An arginine stands at one edge of this binding site, a long, positively charged side chain beside a mostly nonpolar stretch of helix and loops. It belongs to the target, a RES domain-containing protein from the FCB group, and the partner is a helical minibinder of 94 residues.

Target sequence: MKVYRLGRKKYPDHLSGRGAAMASNRWNSKGVEMVYTAENRALALAEVAVHFSVGTLPSGYVMIEIDIPDALEIDVINPDDLPGKWNSFPHIKATRELGDAFIYKKKKVACKVPSSVVKGEYNILINPNHPDIDQIKITEITDFPIDRRLFKV

Starting binder: HERLSESEFRRLLRRIRKVFKFFRPSGKDSAPLEEKLQALRNAEDDEEFRQAKRDFFAFLARVFSNAKNEEEADEFFQLAFAFLAVVYARRRRR

Predicted structure:
């Protein structure tokens, strides 16, 4: 299957999960390495956009296409198994604990979780420290220019 | 350099509407787009703006998730990101 991530050029190890580990996020506690991806390009873009909070346009983004071999079984967290406000802002402990358990147990290299942004769409969490990580391949990296000057013309 | 006049903001809104109609000519999504843009423009505090931003990009993700051409999604999102950066600069200095 193909999954997508909007990443930064300055962090070229796109499958390390170290960026996510710098803070707690919806599916990981601080210090837990995890790679966040989306099922489609538009979802990957929207998830970055909703978290954009600075007055200057960030630069140096790339769209990263990742192949997860279909032969690899992945874990699934169903929306029905989550508490009723799991997708709130700010994020809550319940989803972080599930993501941390996915990483710590190392049963599957990836986990399909509901998107907190688009109901009915999904993210794919990748464990960069799982033995099967070597089977997961970056298949394309494309510049994604974000340029405020598009509006000055 | 970071400031945006009211006339520049109106030009950005017209640009977004025109490009959206070009990619989504059916007109079905035009009224929801206008609602989301007005919520962004009219947000009075940071919480309202955060919610309007979330609603806007969730709407775009749904519209373009099954786009006939994924390049349509990329091009429109590039405009949407640029628009968001300019809206942030207009609302506050940082």
């Amino acid at each position: 299957m193909k999954v997508y991530r909007l990443g930064r050029k300055k962090y070229p190890d796109h499958l390390s999960g170290r960026g996510a580990a710098m803070a707690s996020n919806r599916w990981n506690s601080k210090g837990v390495e995890m790679v966040y991806t989306a099922e489609n390009r538009a979802l990957a873009l929207a998830e970055v956009a909703v978290h954009f909070s600075v007055g200057t346009l960030p630069s140096g983004y790339v769209m990263i296409e990742i192949d997860i071999p279909d032969a690899l079984e992945i874990d699934v967290i169903n929306p029905d198994d989550l508490p009723g406000k799991w997708n709130s802002f700010p994020h809550i402990k319940a989803t972080r604990e599930l993501g941390d358990a996915f990483i710590y147990k190392k049963k599957k290299v990836a986990c399909k979780v509901p998107s907190s942004v688009v109901k009915g769409e999904y993210n794919i969490l990748i464990n960069p420290n799982h033995p099967d990580i070597d089977q997961i391949k970056i298949t394309e990296i494309t510049d994604f220019p974000i340029d405020r000057r598009l509006f000055k013309v | 350099h970071e400031r945006l006049s009211e006339s520049e903001f109106r030009r950005l809104l017209r640009r977004i509407r025109k490009v959206f109609k070009f990619f989504r000519p059916s007109g079905k999504d035009s009224a929801p787009l206008e609602e989301k843009l007005q919520a962004l423009r009219n947000a009075e505090d940071d919480e309202e703006f955060r919610q309007a931003k979330r609603d806007f990009f969730a709407f775009l993700a749904r519209v373009f998730s099954n786009a006939k051409n994924e390049e349509e999604a990329d091009e429109f999102f590039q405009l949407a990101f640029a628009f968001l950066a300019v809206v942030y600069a207009r609302r506050r200095r940082r």

The binder meets the target mainly through helices 3 and 4. They cover the target's helix from that arginine, R41, to V50, and reach the loops around its F52, V117 and F144. Every structure here is computed, and every verdict on binding is calculated from those structures rather than measured. Each design adds one mutation to the baseline, the best binder up to that point.

Q: What does F77L do in the binder's helix 4?

A: The design is predicted to bind worse, so the baseline stays. F77 lies across the target's A42, L45 and A46. Leucine keeps A42 and L45 but no longer reaches A46, and the binder's F81 trades the target's F144 for F52. Alanines leave room on a helix surface, and a broad ring probably fills it better than leucine does.

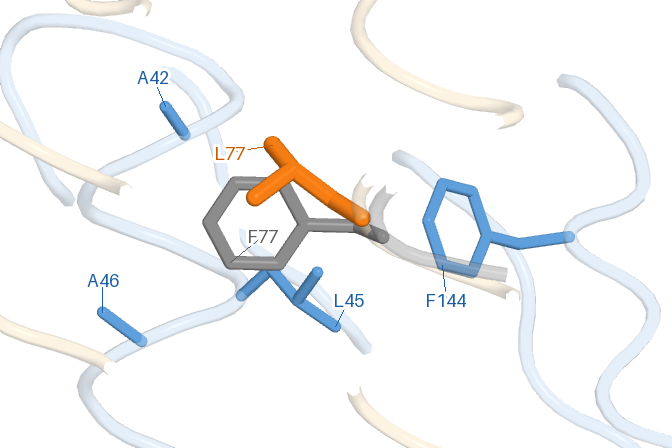
F77L beside the target's A42, L45, A46 and F144, with the old side chain gray, the new one orange and target residues blue. In every panel, a dashed line is a polar contact in that particular model; a bond that most other predictions lack is treated as absent in the text.

Q: How does F81M, one turn along, fare?

A: Predicted affinity falls, and the mutation is dropped. F81 nestles among the target's L45, V48, A49, F144 and I146. Methionine picks up F52 but gives up L45 and V48, while the binder's L84 and A85 lose the target's F52 and L57, respectively. A slim, flexible chain seems a poor substitute for a ring in this wide hydrophobic pocket.

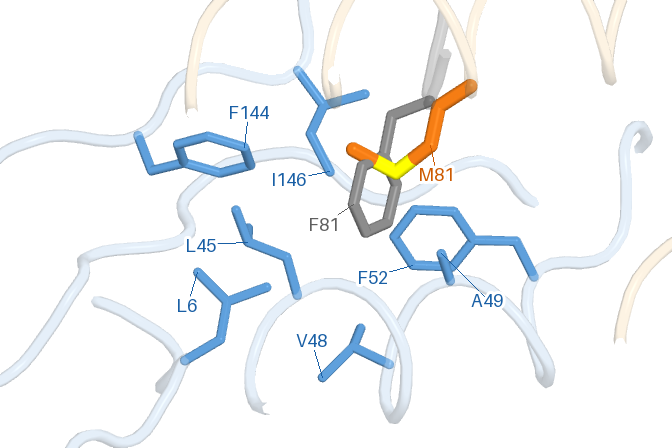
F81M among the target's L45, V48, A49, F52, F144 and I146.

Q: What about Y88F, near the end of helix 4?

A: The calculation disfavors it, and Y88 stays. The tyrosine hydrogen bonds to the backbone of the target's F52 and rests against F52, S53 and V54. Phenylalanine, which lacks the hydroxyl, loses that bond and touches V54 and G55 instead. The hydroxyl may help locate the ring along this loop.

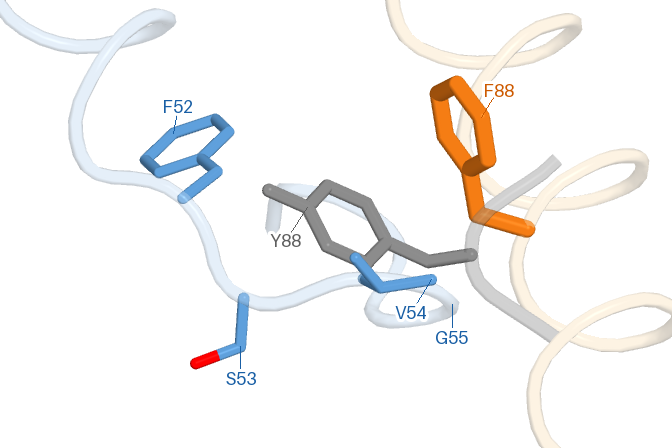
Y88F with the target's F52, S53, V54 and G55.

Q: What happens with D74L, earlier in the same helix?

A: Predicted affinity is about the same, and the baseline is unchanged. D74 forms a salt bridge with the target's R41 and touches F144. Leucine gives up the bridge, keeps F144 and adds L45. Elsewhere, the binder's F81 loses the target's L45 and V48, and Y88 loses its backbone hydrogen bond. The new nonpolar contact may roughly offset these losses.

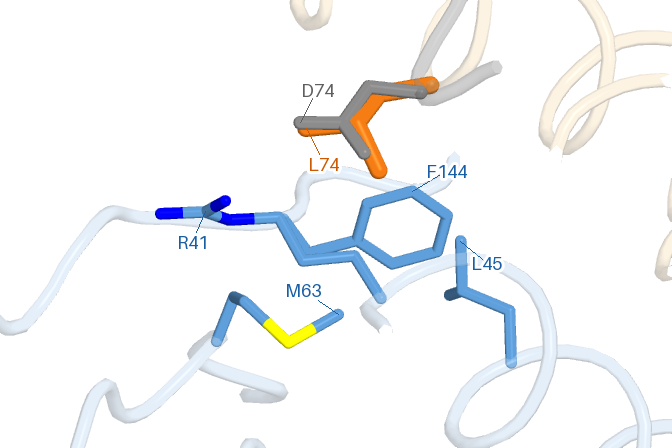
D74L near the target's R41, L45 and F144.

Q: Does R50V in helix 3 make a difference?

A: The calculation finds little to choose between the two, so the mutation is not kept. The binder's R50 leans against the target's F89, whereas the shorter valine makes no lasting contact with the target. The binder's A85 also loses the target's F52. Arginine can pair well with an aromatic ring, but here that pairing appears to contribute little.

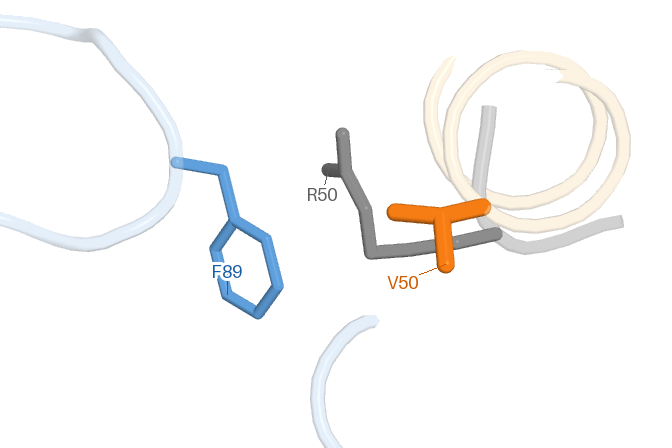
R50V and the target's F89.

Q: What comes of E2H, at the start of helix 1?

A: This design is predicted to bind better and becomes the baseline. Neither glutamate nor histidine makes a consistent contact with the target. Farther away, the binder's Y88 gains the target's G55 and its A85 loses F52. The mutation removes a negative charge, but the contacts do not explain the improvement.

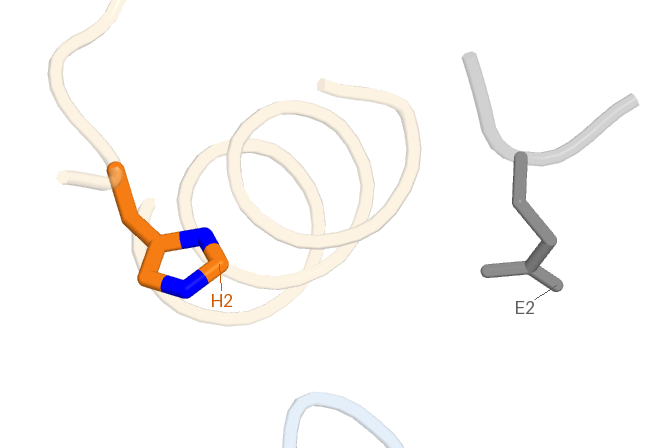
E2H, with the old binder laid onto the new pose and no target residue near enough to draw.

Q: With H2 in place, what does Q78A do in helix 4?

A: Predicted affinity falls sharply, and Q78 is retained. The glutamine lies against the target's F144 and P145, while alanine only grazes those residues and L150. The binder's R54 also loses the target's V50. Although glutamine is polar, its methylenes and flat amide can cover nonpolar rings, and alanine is probably too short to do so.

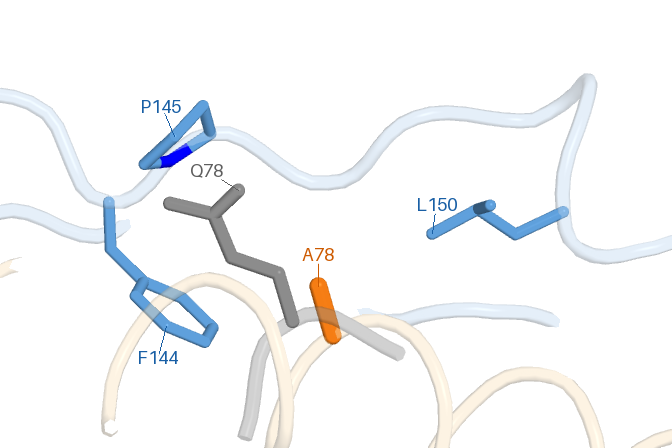
Q78A beside the target's F144, P145 and L150.

Q: How does the binder respond to V63A in helix 3?

A: It is predicted to bind much worse, and the baseline holds. Neither side chain has a sustained contact with the target, and no other contact changes, so the interface offers no explanation. One possibility is that valine supports the binder's own fold.

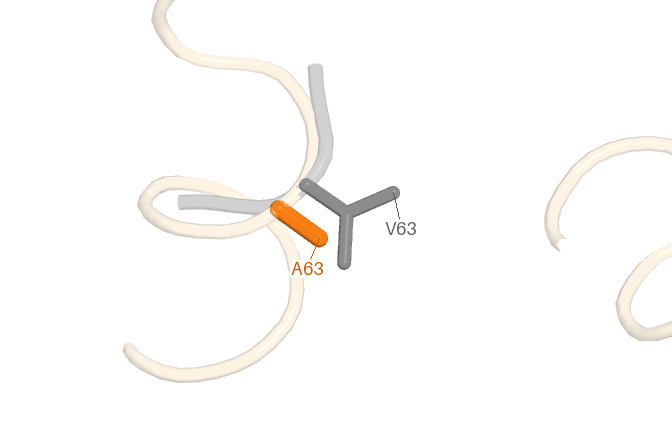
V63A, with no target residue close enough to appear.

Q: And A61M, in the same helix?

A: The calculation strongly disfavors this design, which is set aside. The binder's A61 sits just within reach of the target's A42, L43, A46, V118 and E121. With methionine, the complex can no longer be modelled with confidence. Light contact with residues all around suggests a tight space that a longer side chain would crowd.

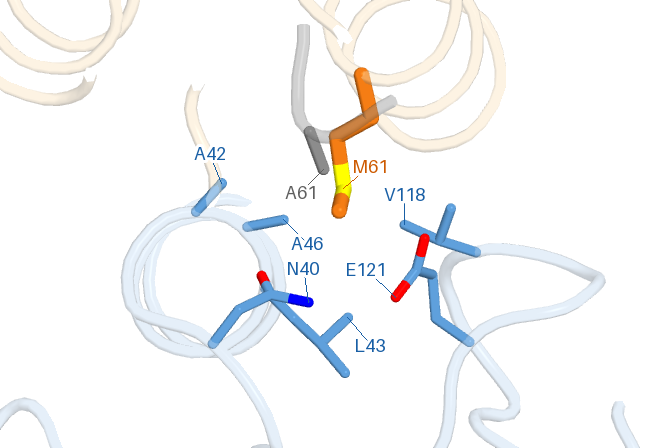
A61M near the target's N40, A42, L43, A46, V118 and E121.

Q: What is the effect of F64Q, a turn farther on?

A: Predicted binding is far weaker, so F64 remains. The phenylalanine only brushes the target's A42, yet the glutamine version has no reliably predicted placement on the target. So light a contact hardly accounts for that. The ring may help hold the binder's helices together, a job that a polar amide would do poorly.

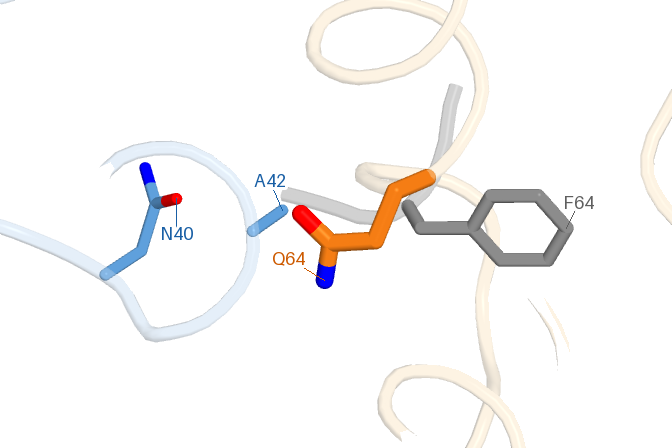
F64Q with the target's N40 and A42.

Q: Back in helix 4, how does F77T turn out?

A: Predicted affinity drops steeply, and the mutation is discarded. F77 covers the target's A42, L45 and A46, but with threonine the binding arrangement becomes too uncertain to read contacts from. Threonine is small, partly polar and less suited to helices. Together with F77L, this suggests that the patch calls for a large hydrophobic side chain.

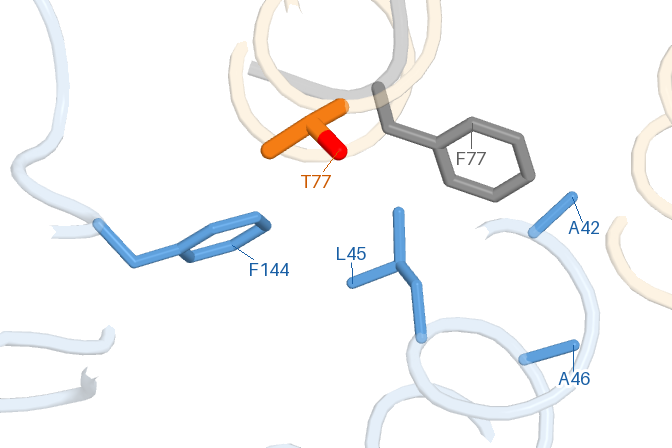
F77T facing the target's A42, L45, A46 and F144.

Q: What follows from F57Y in helix 3?

A: The design is predicted to bind far worse and is not carried forward. The binder's F57 rests on the target's A46 and A49. Tyrosine keeps both and adds V50, but the binder's F81 loses the target's V48, and Y88 loses its hydrogen bond to the target's F52. The hydroxyl may be hard to accommodate on this nonpolar face, nudging the binder out of position.

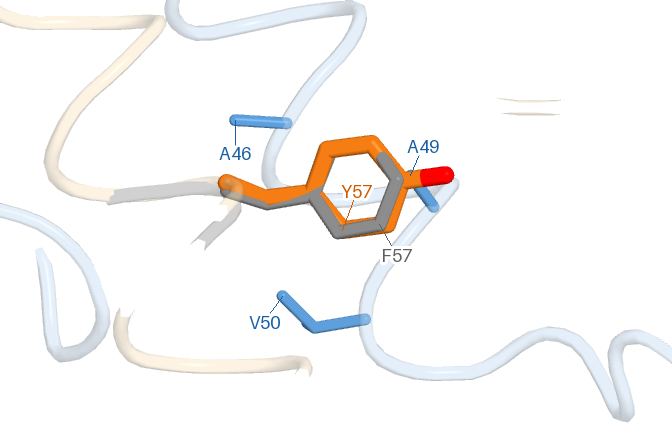
F57Y against the target's A46, A49 and V50.

Q: How does F81M fare on the baseline that carries E2H?

A: It is heavily disfavored by the calculation, and F81 stays. Here the ring contacts the target's L45, V48, A49, L57, F144 and I146, whereas methionine reaches only A49 and F52. The binder's Q78 loses the target's P145, and Y88 loses both G55 and its backbone hydrogen bond. On both baselines, the ring appears to help seat the rest of helix 4.

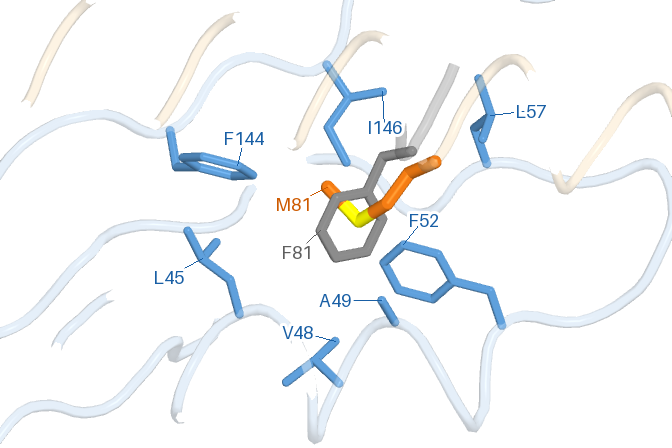
F81M surrounded by the target's L45, V48, A49, F52, L57, F144 and I146.

Q: What does A73I do, early in helix 4?

A: Predicted affinity rises, and the mutation joins E2H in the baseline. Alanine only skims the target's A42 and L45. Isoleucine makes firm contact with R41 and A42, with no contacts lost elsewhere. It plausibly fills spare room, and arginine's hydrocarbon stem can be a good partner for a nonpolar side chain.

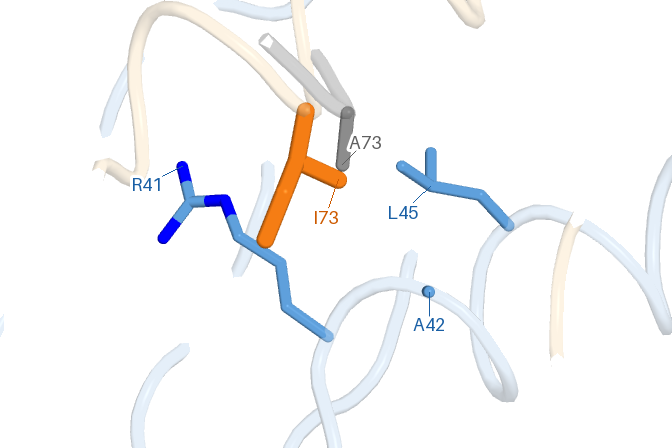
A73I next to the target's R41, A42 and L45.

Q: What happens when E70K reverses a charge in helix 4?

A: Predicted binding is essentially unchanged, so E70 stays. The glutamate forms a salt bridge with the target's R41 but sits near the negative E65 and E140. Lysine bridges to E140 instead, while still touching R41, which now shares its charge. The binder's Y88 also gains contact with the target's F52. Each option brings both attraction and repulsion, which may explain the tie.

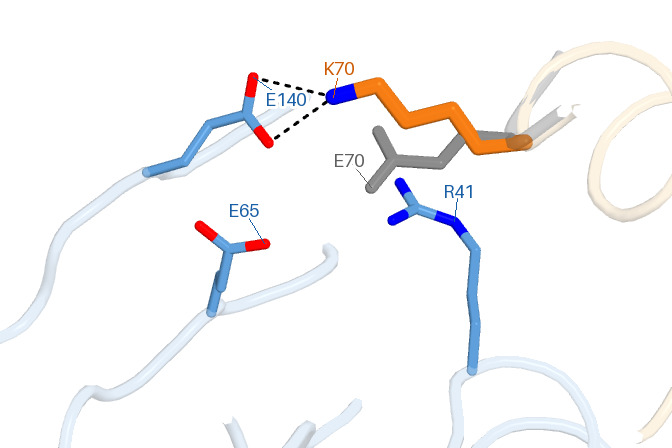
E70K among the target's R41, E65 and E140.

Q: And D74N, one turn away?

A: The design is predicted to bind worse, leaving the baseline as it is. Asparagine keeps the target's F144 but loses the salt bridge to R41. Other contacts shuffle: the binder's F57, A82 and A85 gain the target's V50, L150 and F151, respectively, while its L12 loses F151 and F81 loses V48. Unlike leucine on the earlier baseline, asparagine adds no contact with the target's L45, so it may have little to offset the missing charge.

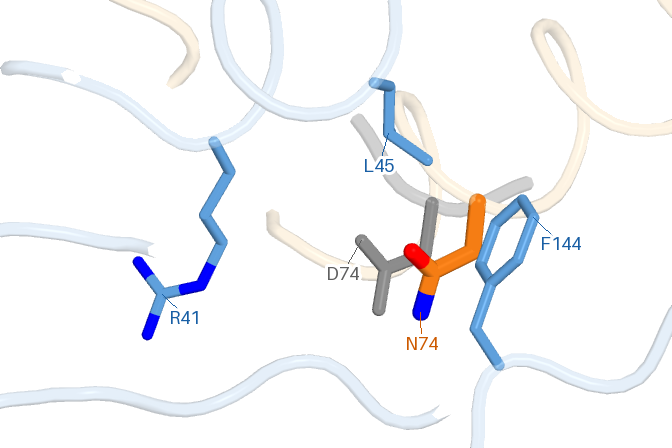
D74N with the target's R41, L45 and F144.

The best design overall carries E2H and A73I. It is predicted to bind far better than the starting binder, and its interface is modelled with confidence.

Final binder: HHRLSESEFRRLLRRIRKVFKFFRPSGKDSAPLEEKLQALRNAEDDEEFRQAKRDFFAFLARVFSNAKNEEEIDEFFQLAFAFLAVVYARRRRR

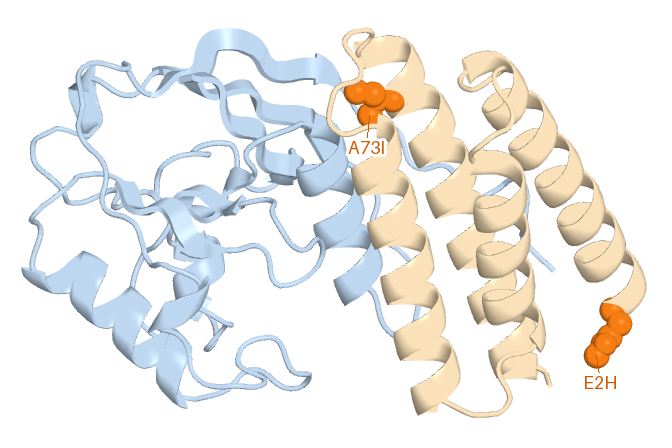
The final complex, with the target pale blue, the binder pale orange and the side chains that differ from the start as orange spheres.

So what does this target want? The predictions favor phenylalanines at binder positions 57, 77 and 81, covering the nonpolar face of the target's helix. They favor Q78 over alanine against the target's F144 and P145, and tyrosine at binder position 88, although its backbone hydrogen bond is absent from the final model.

Near the target's R41, the calculation prefers isoleucine to alanine at binder position 73. Position 74 does about equally well with aspartate or leucine, but worse with asparagine. Position 70 accepts either charge, and position 50 tolerates valine. Histidine is favored at position 2 for reasons the contacts leave open.

The predictions argue against replacing the binder's central rings with smaller or more flexible side chains, adding a hydroxyl at position 57, or putting bulk at position 61. They also favor keeping the binder's V63 and F64, even though these make little or no contact with the target.